Mutating a nanobody against a STAS domain protein

The target was a STAS domain-containing protein from Candidatus Liptonbacteria.

Target sequence: MEQTTTSELVIQKDEIDGVEVFSAFGDLIISTAKGLLGKAEESILEEKSKIVFNLTLIDFMDKFGIGIVVKTCQEIKKENGKFAIILNPVLSELFKKCRLDDYVKIFVCGEGDDLAEKEKEAVNWVRS

Starting nanobody: EVQLVESGGGLVQAGGSLRLSCVASGITISGALMAWYRQPPGNERDWVATIYTSYTLYADSVKGRFTVSRDNAKNTLYLQMNSLEPEDTATYYCWDRANKIWGQGTLVTVSS

In silico complex, binder last:
């Protein structure tokens, strides 16, 4: 069996209360980021523009990963939809340093938080 | 010294059930991100299910049929597989994110 873990991004799509929720783990980087964007674009083409990215379980995100989050937000805004993301505290600080915390709606799931509850909060915000 | 050992695989008829176990040693899996993957004969390894604390994720192909869980006292990860189909035939692996380690796998064969 191969001893090295290959870099990959795992994406699950669910629908919760009429909101498309994309949950991912792995690395959100140049080689993986377009996959997540592509899935969000499929939802938009199906006229489903209320979208949450649950990125709490992402290990690492580079500038291309941040870029696709911004791109997704822009596309959803063009469709008069709503978009939110869920981040762990490390990724939240990264978005603050990039000055994106006012542009993209962010929910932070820190140590001691219930990820499923935080996901429901994000879904409720996007629905409203 | 860190090891993951899967067990519980075998031959089962379509529609049947199996429970796989992954016993961890050298690490504590409580709350950790752990996953099940599978490698069908002649194919790439595919993601099956993930657990993090009590939060779970499933591949579309197994949703509603498979359940991932863990027993912290036994330091063991489980995959309950119900309504098995021949397409579920694969070697199943557990994976630990923190240490980036895999088990050696357990073979599940689903006959029609």
């Amino acid at each position: 069996m191969e001893q090295t873990t290959t870099s990959e991004l795992v994406i699950q799509k669910d629908e919760i209360d009429g909101v498309e929720v994309f949950s991912a783990f792995g690395d959100l980087i140049i080689s993986t980021a377009k996959g997540l964007l592509g899935k969000a674009e499929e939802s938009i083409l199906e006229e489903k523009s209320k979208i949450v990215f649950n990125l709490t379980l992402i290990d690492f995100m580079d500038k291309f990963g941040i870029g696709i989050v911004v791109k997704t937000c822009q596309e959803i805004k063009k469709e008069n939809g709503k978009f939110a993301i869920i981040l762990n505290p490390v990724l939240s600080e990264l978005f603050k340093k990039c000055r994106l915390d006012d542009y993209v709606k962010i929910f932070v799931c820190g140590e001691g938080d219930d990820l499923a509850e935080k996901e429901k909060e994000a879904v409720n915000w996007v629905r409203s | 010294e860190v090891q993951l050992v899967e067990s519980g695989g075998g031959l089962v008829q379509a529609g049947g059930s199996l429970r796989l176990s992954c016993v961890a040693s050298g690490i504590t899996i409580s709350g950790a991100l752990m996953a099940w993957y599978r490698q069908p004969p002649g194919n790439e390894r595919d993601w099956v299910a993930t657990i993090y604390t009590s939060y779970t994720l499933y591949a579309d192909s197994v949703k509603g049929r498979f359940t991932v869980s863990r027993d912290n006292a036994k330091n063991t990860l489980y995959l309950q597989m119900n309504s098995l189909e021949p397409e579920d035939t694969a070697t199943y692996y557990c994976w630990d994110r923190a240490n980036k380690i895999w088990g050696q796998g357990t073979l599940v064969t689903v006959s029609s």

All structures and binding outcomes here were computed predictions, not assay results.

1. The predicted outcome of the binder mutation L33Y for target engagement was a large loss. Leu33, in CDR1, had rested against target Phe25 and Leu57, whereas the tyrosine variant had no reliable pose. The ring was probably too bulky for that spot.

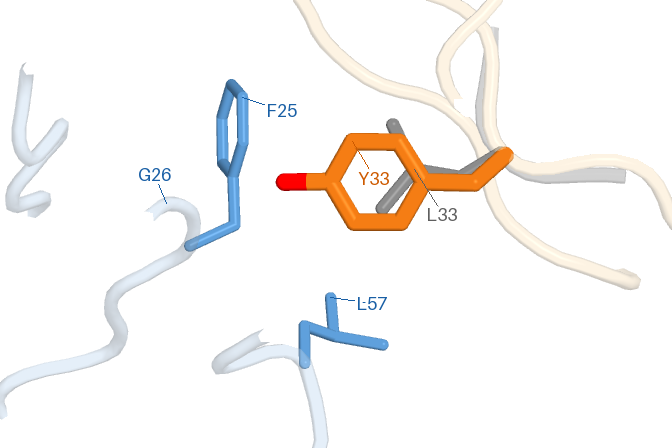
L33Y overlaid on the earlier pose near target Phe25 and Leu57, with the old side chain gray, the new one orange and target residues blue. Each close-up shows one of several predicted models, with close polar atoms joined by dashes; the text counts only contacts that most of the models share.

2. Y52G in CDR2 likely made a far poorer binder than the starting design. Binder Tyr52 had leaned on target Leu57, and without it the nanobody could not be placed confidently. In this background, the ring apparently supplied needed support.

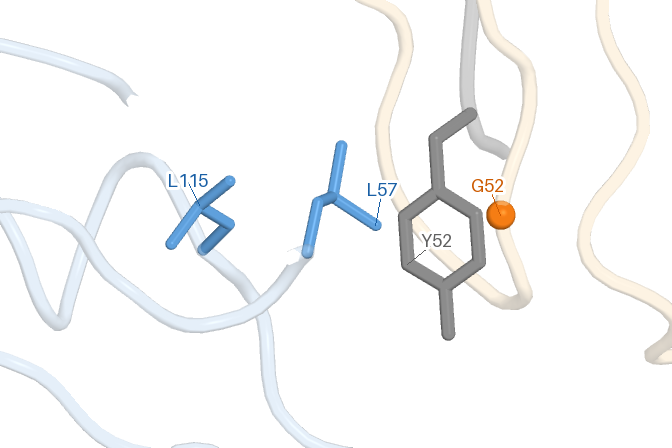
Y52G beside target Leu57 and Leu115.

3. For the Y52K+Y58F variant, predicted affinity declined steeply. Binder Tyr52 had contacted target Leu57, and the backbone of binder Tyr58 had hydrogen-bonded to target Gln12. No convincing complex emerged. Phenylalanine keeps that backbone, making the lysine the likelier culprit, though neither mutation was isolated.

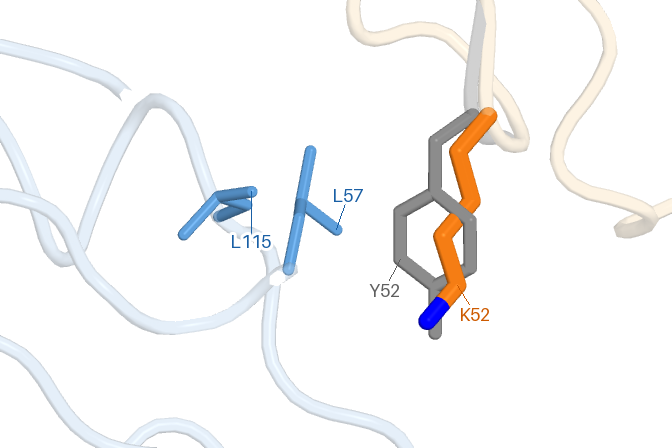
Y52K overlaid on the earlier pose near target Leu57 and Leu115.

4. Per the model, R97K in CDR3 probably enhanced recognition of the target. Lysine kept arginine's salt bridge to target Asp59 and hydrogen bond to the backbone of target Leu57, and added packing against the aspartate. The shorter side chain may have fitted more snugly. Elsewhere, target Gln12 traded its bond to binder Tyr58 for contacts with binder Trp47 and Asp60. This became the current lead.

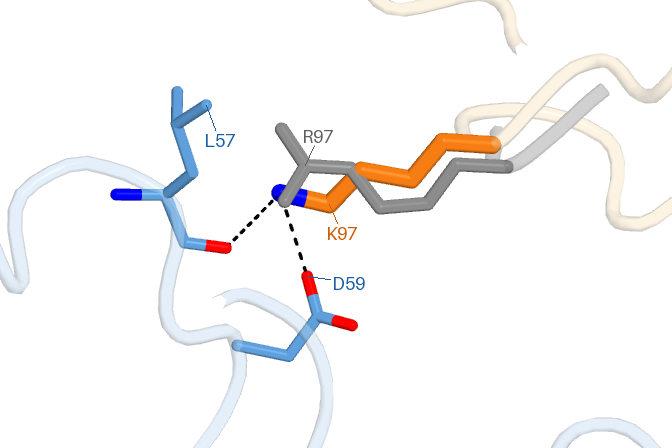
R97K beside target Leu57 and Asp59.

5. The modelled outcome of Y52F+Y58D was a large loss of engagement. Binder Phe52 still met target Leu57, and binder position 58 only grazed target Gln12 before and after. Binder Leu57 lost its contact with that glutamine, but such small changes hardly explained the drop.

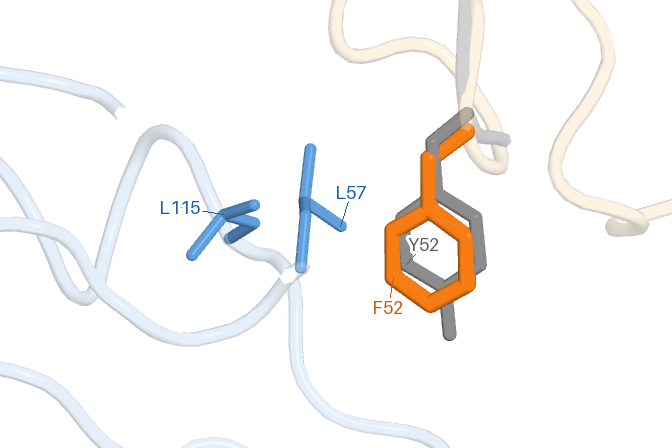
Y52F beside target Leu57 and Leu115.

6. T50D+Y55R+K100L likely gave a much poorer binder than the current lead. Binder Thr50 had touched target Phe25, binder Tyr55 had hydrogen-bonded to target Ser23, Asn54 and Glu119, and binder Lys100 had scarcely reached target Asp59. The variant had no dependable pose. Burying a carboxylate against phenylalanine could have been costly, but the blame could not be divided.

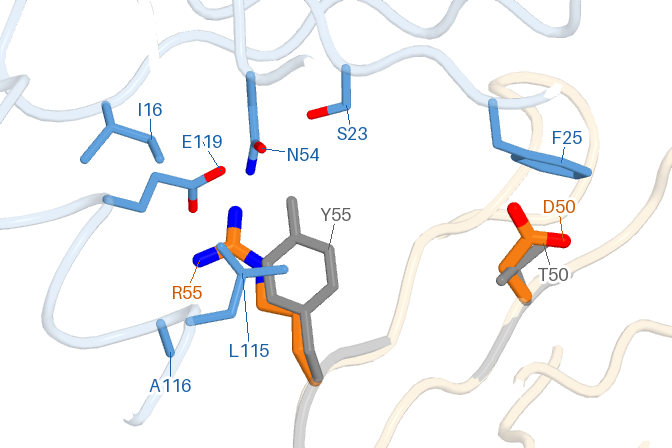
Y55R and T50D overlaid on the earlier pose near target Ser23, Phe25, Asn54 and Glu119.

7. For the Y55N+L57M variant, computed affinity improved. Binder Asn55 gave up tyrosine's hydrogen bonds and lay against target Thr56, Leu57 and Leu115. Binder Met57 stretched across target Ser23, Ala24, Phe25 and Leu57, where leucine had met target Gln12 and Ser23. The pose shifted, perhaps because a smaller residue and a flexible one together let CDR2 settle differently. Both were carried forward.

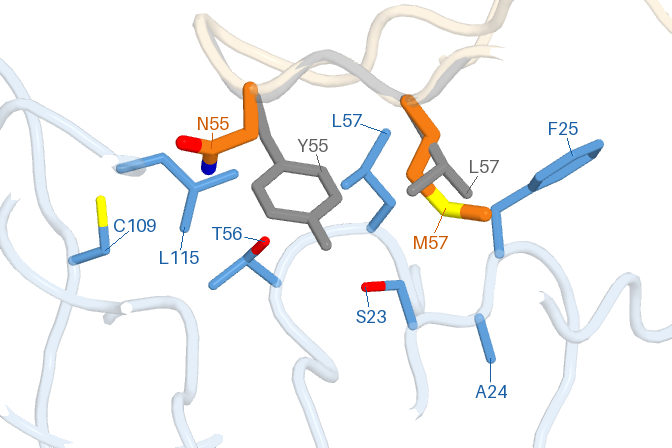
Y55N and L57M near target Ser23, Phe25, Thr56 and Leu57, with the old binder overlaid on the new pose.

8. Per the model, L33Y+T53N+S54G probably impaired recognition severely. Binder Leu33 had been sitting against target Phe25 and Asp59, while binder Thr53 and Ser54 had no steady partners. No trustworthy pose was found, and suspicion fell mainly on the tyrosine.

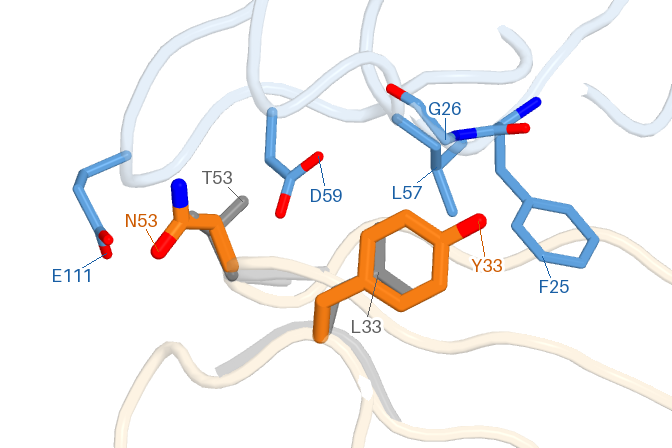
L33Y and T53N overlaid on the earlier pose near target Phe25, Asp59 and Glu111.

9. The expected outcome of L33Y alone on the current lead was a large loss of engagement. Replacing the leucine beside target Phe25 and Asp59 again left the nanobody without a credible placement. The tyrosine was therefore sufficient to cause the drop, consistent with too little room in either pose.

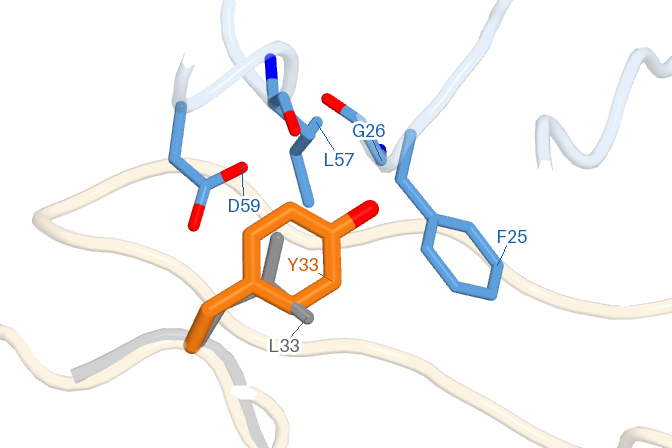
L33Y overlaid on the earlier pose near target Phe25, Leu57 and Asp59.

10. Y52G+T53N+K97N likely produced a better binder than the current lead. Binder Asn97 replaced lysine's salt bridges to target Asp27 and Asp59 with hydrogen bonds and touched target Phe25. Binder Gly52 only brushed target Leu57, as binder Asn53 did target Glu111. Binder Ala35 and Tyr37 also reached target Phe25, suggesting that smaller side chains allowed a closer approach. Y52G had been damaging alone in the starting design, so its effect seemed to depend on its neighbours. All three mutations were kept.

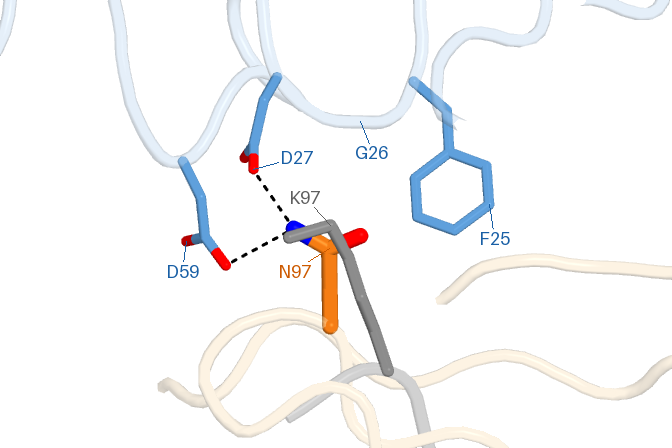
K97N beside target Phe25, Gly26, Asp27 and Asp59.

11. For the S54G variant, predicted affinity held steady. Binder Ser54 had only skimmed target Cys109, Gly110 and Asp113, and glycine made no lasting contact. The hydroxyl apparently contributed little, and the current lead stayed unchanged.

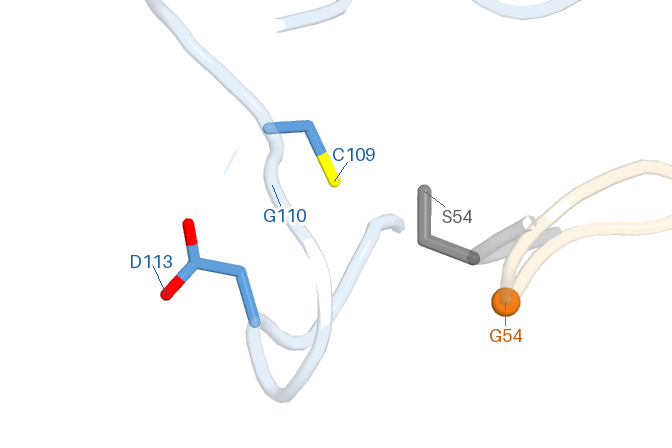
S54G near target Cys109, Gly110 and Asp113.

12. Per the model, A59T probably left recognition intact. At this CDR2 position, both alanine and threonine made only glancing contact with target Gln12, so the added bulk seemed to find no use. It was not adopted.

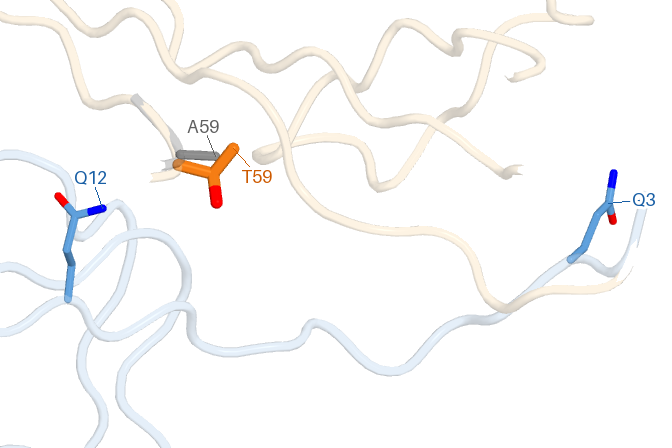
A59T near target Gln3 and Gln12.

13. The computed outcome of A59S+A98K was essentially no change in engagement. Binder Ser59 stayed at the fringe of target Gln12. In CDR3, Ala98 had made a backbone hydrogen bond to target Asp59, whereas Lys98 hardly touched it and formed no salt bridge despite the opposite charge. Neither mutation was kept.

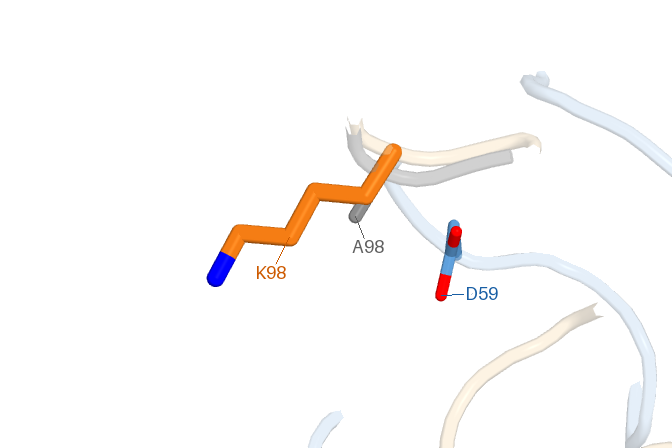
A98K near target Asp59.

14. L33N likely made a better binder than the current lead. Leucine had offered only packing, against target Phe25, Leu57 and Asp59. Asparagine left the phenylalanine but stayed against the other two, adding hydrogen bonds to target Asp59 and the backbone of target Leu57. Binder Asn97 also gained packing, although binder Met57 lost some and binder Ala98 lost its backbone bond. A compact amide seemed to suit this polar edge of the hydrophobic patch, and the variant became the current lead.

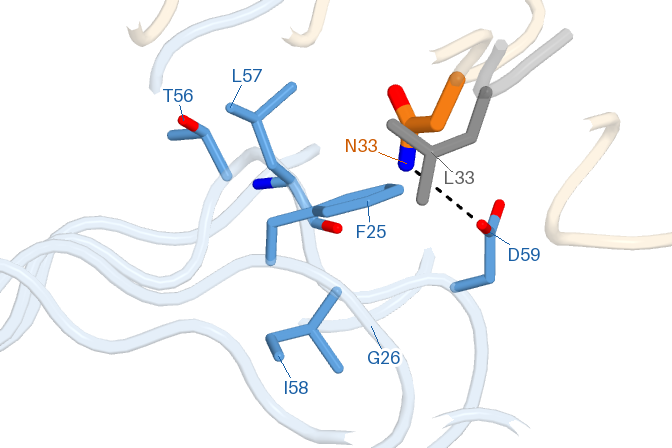
L33N beside target Phe25, Leu57 and Asp59.

15. For the N55Y+M57L+N97R variant, modelled affinity declined sharply. Binder Asn55 had hydrogen-bonded to target Thr56, binder Met57 had covered target Gln12, Ser23, Phe25 and Leu57, and binder Asn97 had bonded to target Asp27 and Asp59. Restoring the three starting residues left no reliable pose, possibly because tyrosine and arginine no longer fitted the rearranged interface.

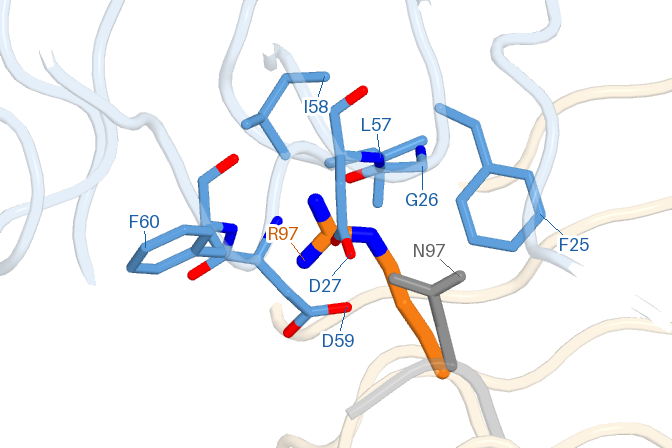
N97R overlaid on the earlier pose near target Phe25, Asp27 and Asp59.

16. Per the model, N33D+G52A+A59T probably impaired recognition greatly. Binder Asp33 lost the amide's hydrogen bonds and put a negative charge beside target Asp59. Binder Ala52 pressed on target Leu57, binder Thr59 remained peripheral, and binder Tyr37 and Met57 came away from target Phe25. Since A59T alone had been neutral, charge repulsion was a plausible cause, though the added methyl at binder position 52 could also have interfered.

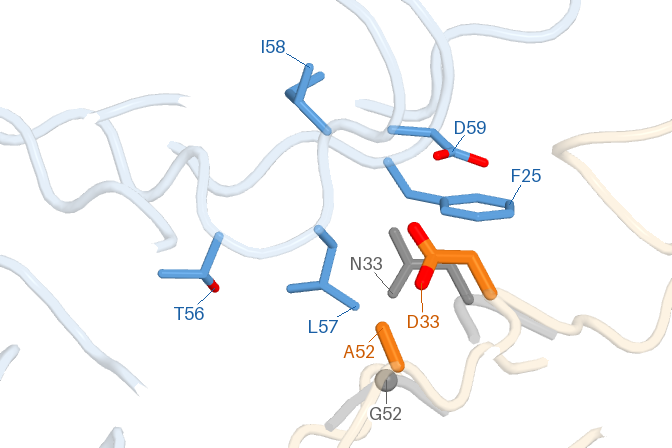
N33D and G52A near target Phe25, Leu57 and Asp59.

The best design overall was variant 14, carrying L33N+Y52G+T53N+Y55N+L57M+R97N relative to the start. It was predicted to bind far better than the starting nanobody, with a confidently modelled interface.

Final nanobody: EVQLVESGGGLVQAGGSLRLSCVASGITISGANMAWYRQPPGNERDWVATIGNSNTMYADSVKGRFTVSRDNAKNTLYLQMNSLEPEDTATYYCWDNANKIWGQGTLVTVSS

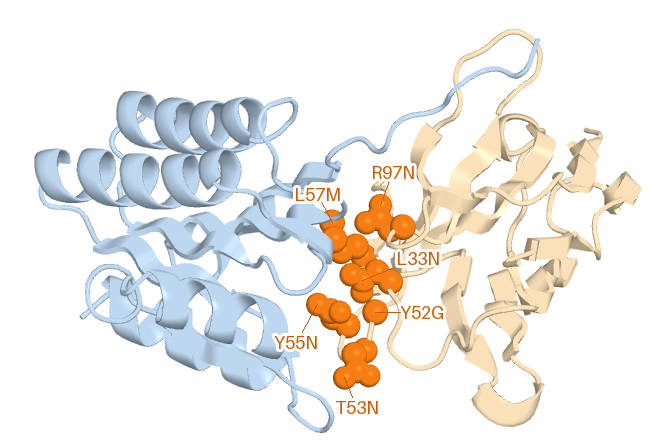
The final complex, with the target pale blue, the binder pale orange and side chains that differ from the start as orange spheres.

The predictions favored a binder that covered target Phe25 and Leu57 and offered neutral hydrogen-bonding groups to the acidic edge beside them. Binder Ala35, Tyr37, Trp47, Thr50, Met57 and Trp95 surrounded the phenylalanine with aliphatic and aromatic surface. Asparagine was preferred at binder position 33, facing target Asp59 and the Leu57 backbone, at binder position 97, facing target Asp27 and Asp59, and at binder position 55, facing target Thr56. Of these three, only Asn33 was introduced alone. Binder positions 54, 59 and 98 tolerated the substitutions tried without benefit.

The predictions argued against tyrosine at binder position 33 and, less directly, against an acid at 33 or 50 or a return to large residues at 55 and 97. Glycine at binder position 52 was favored only alongside other mutations, so it is best treated as part of that combination.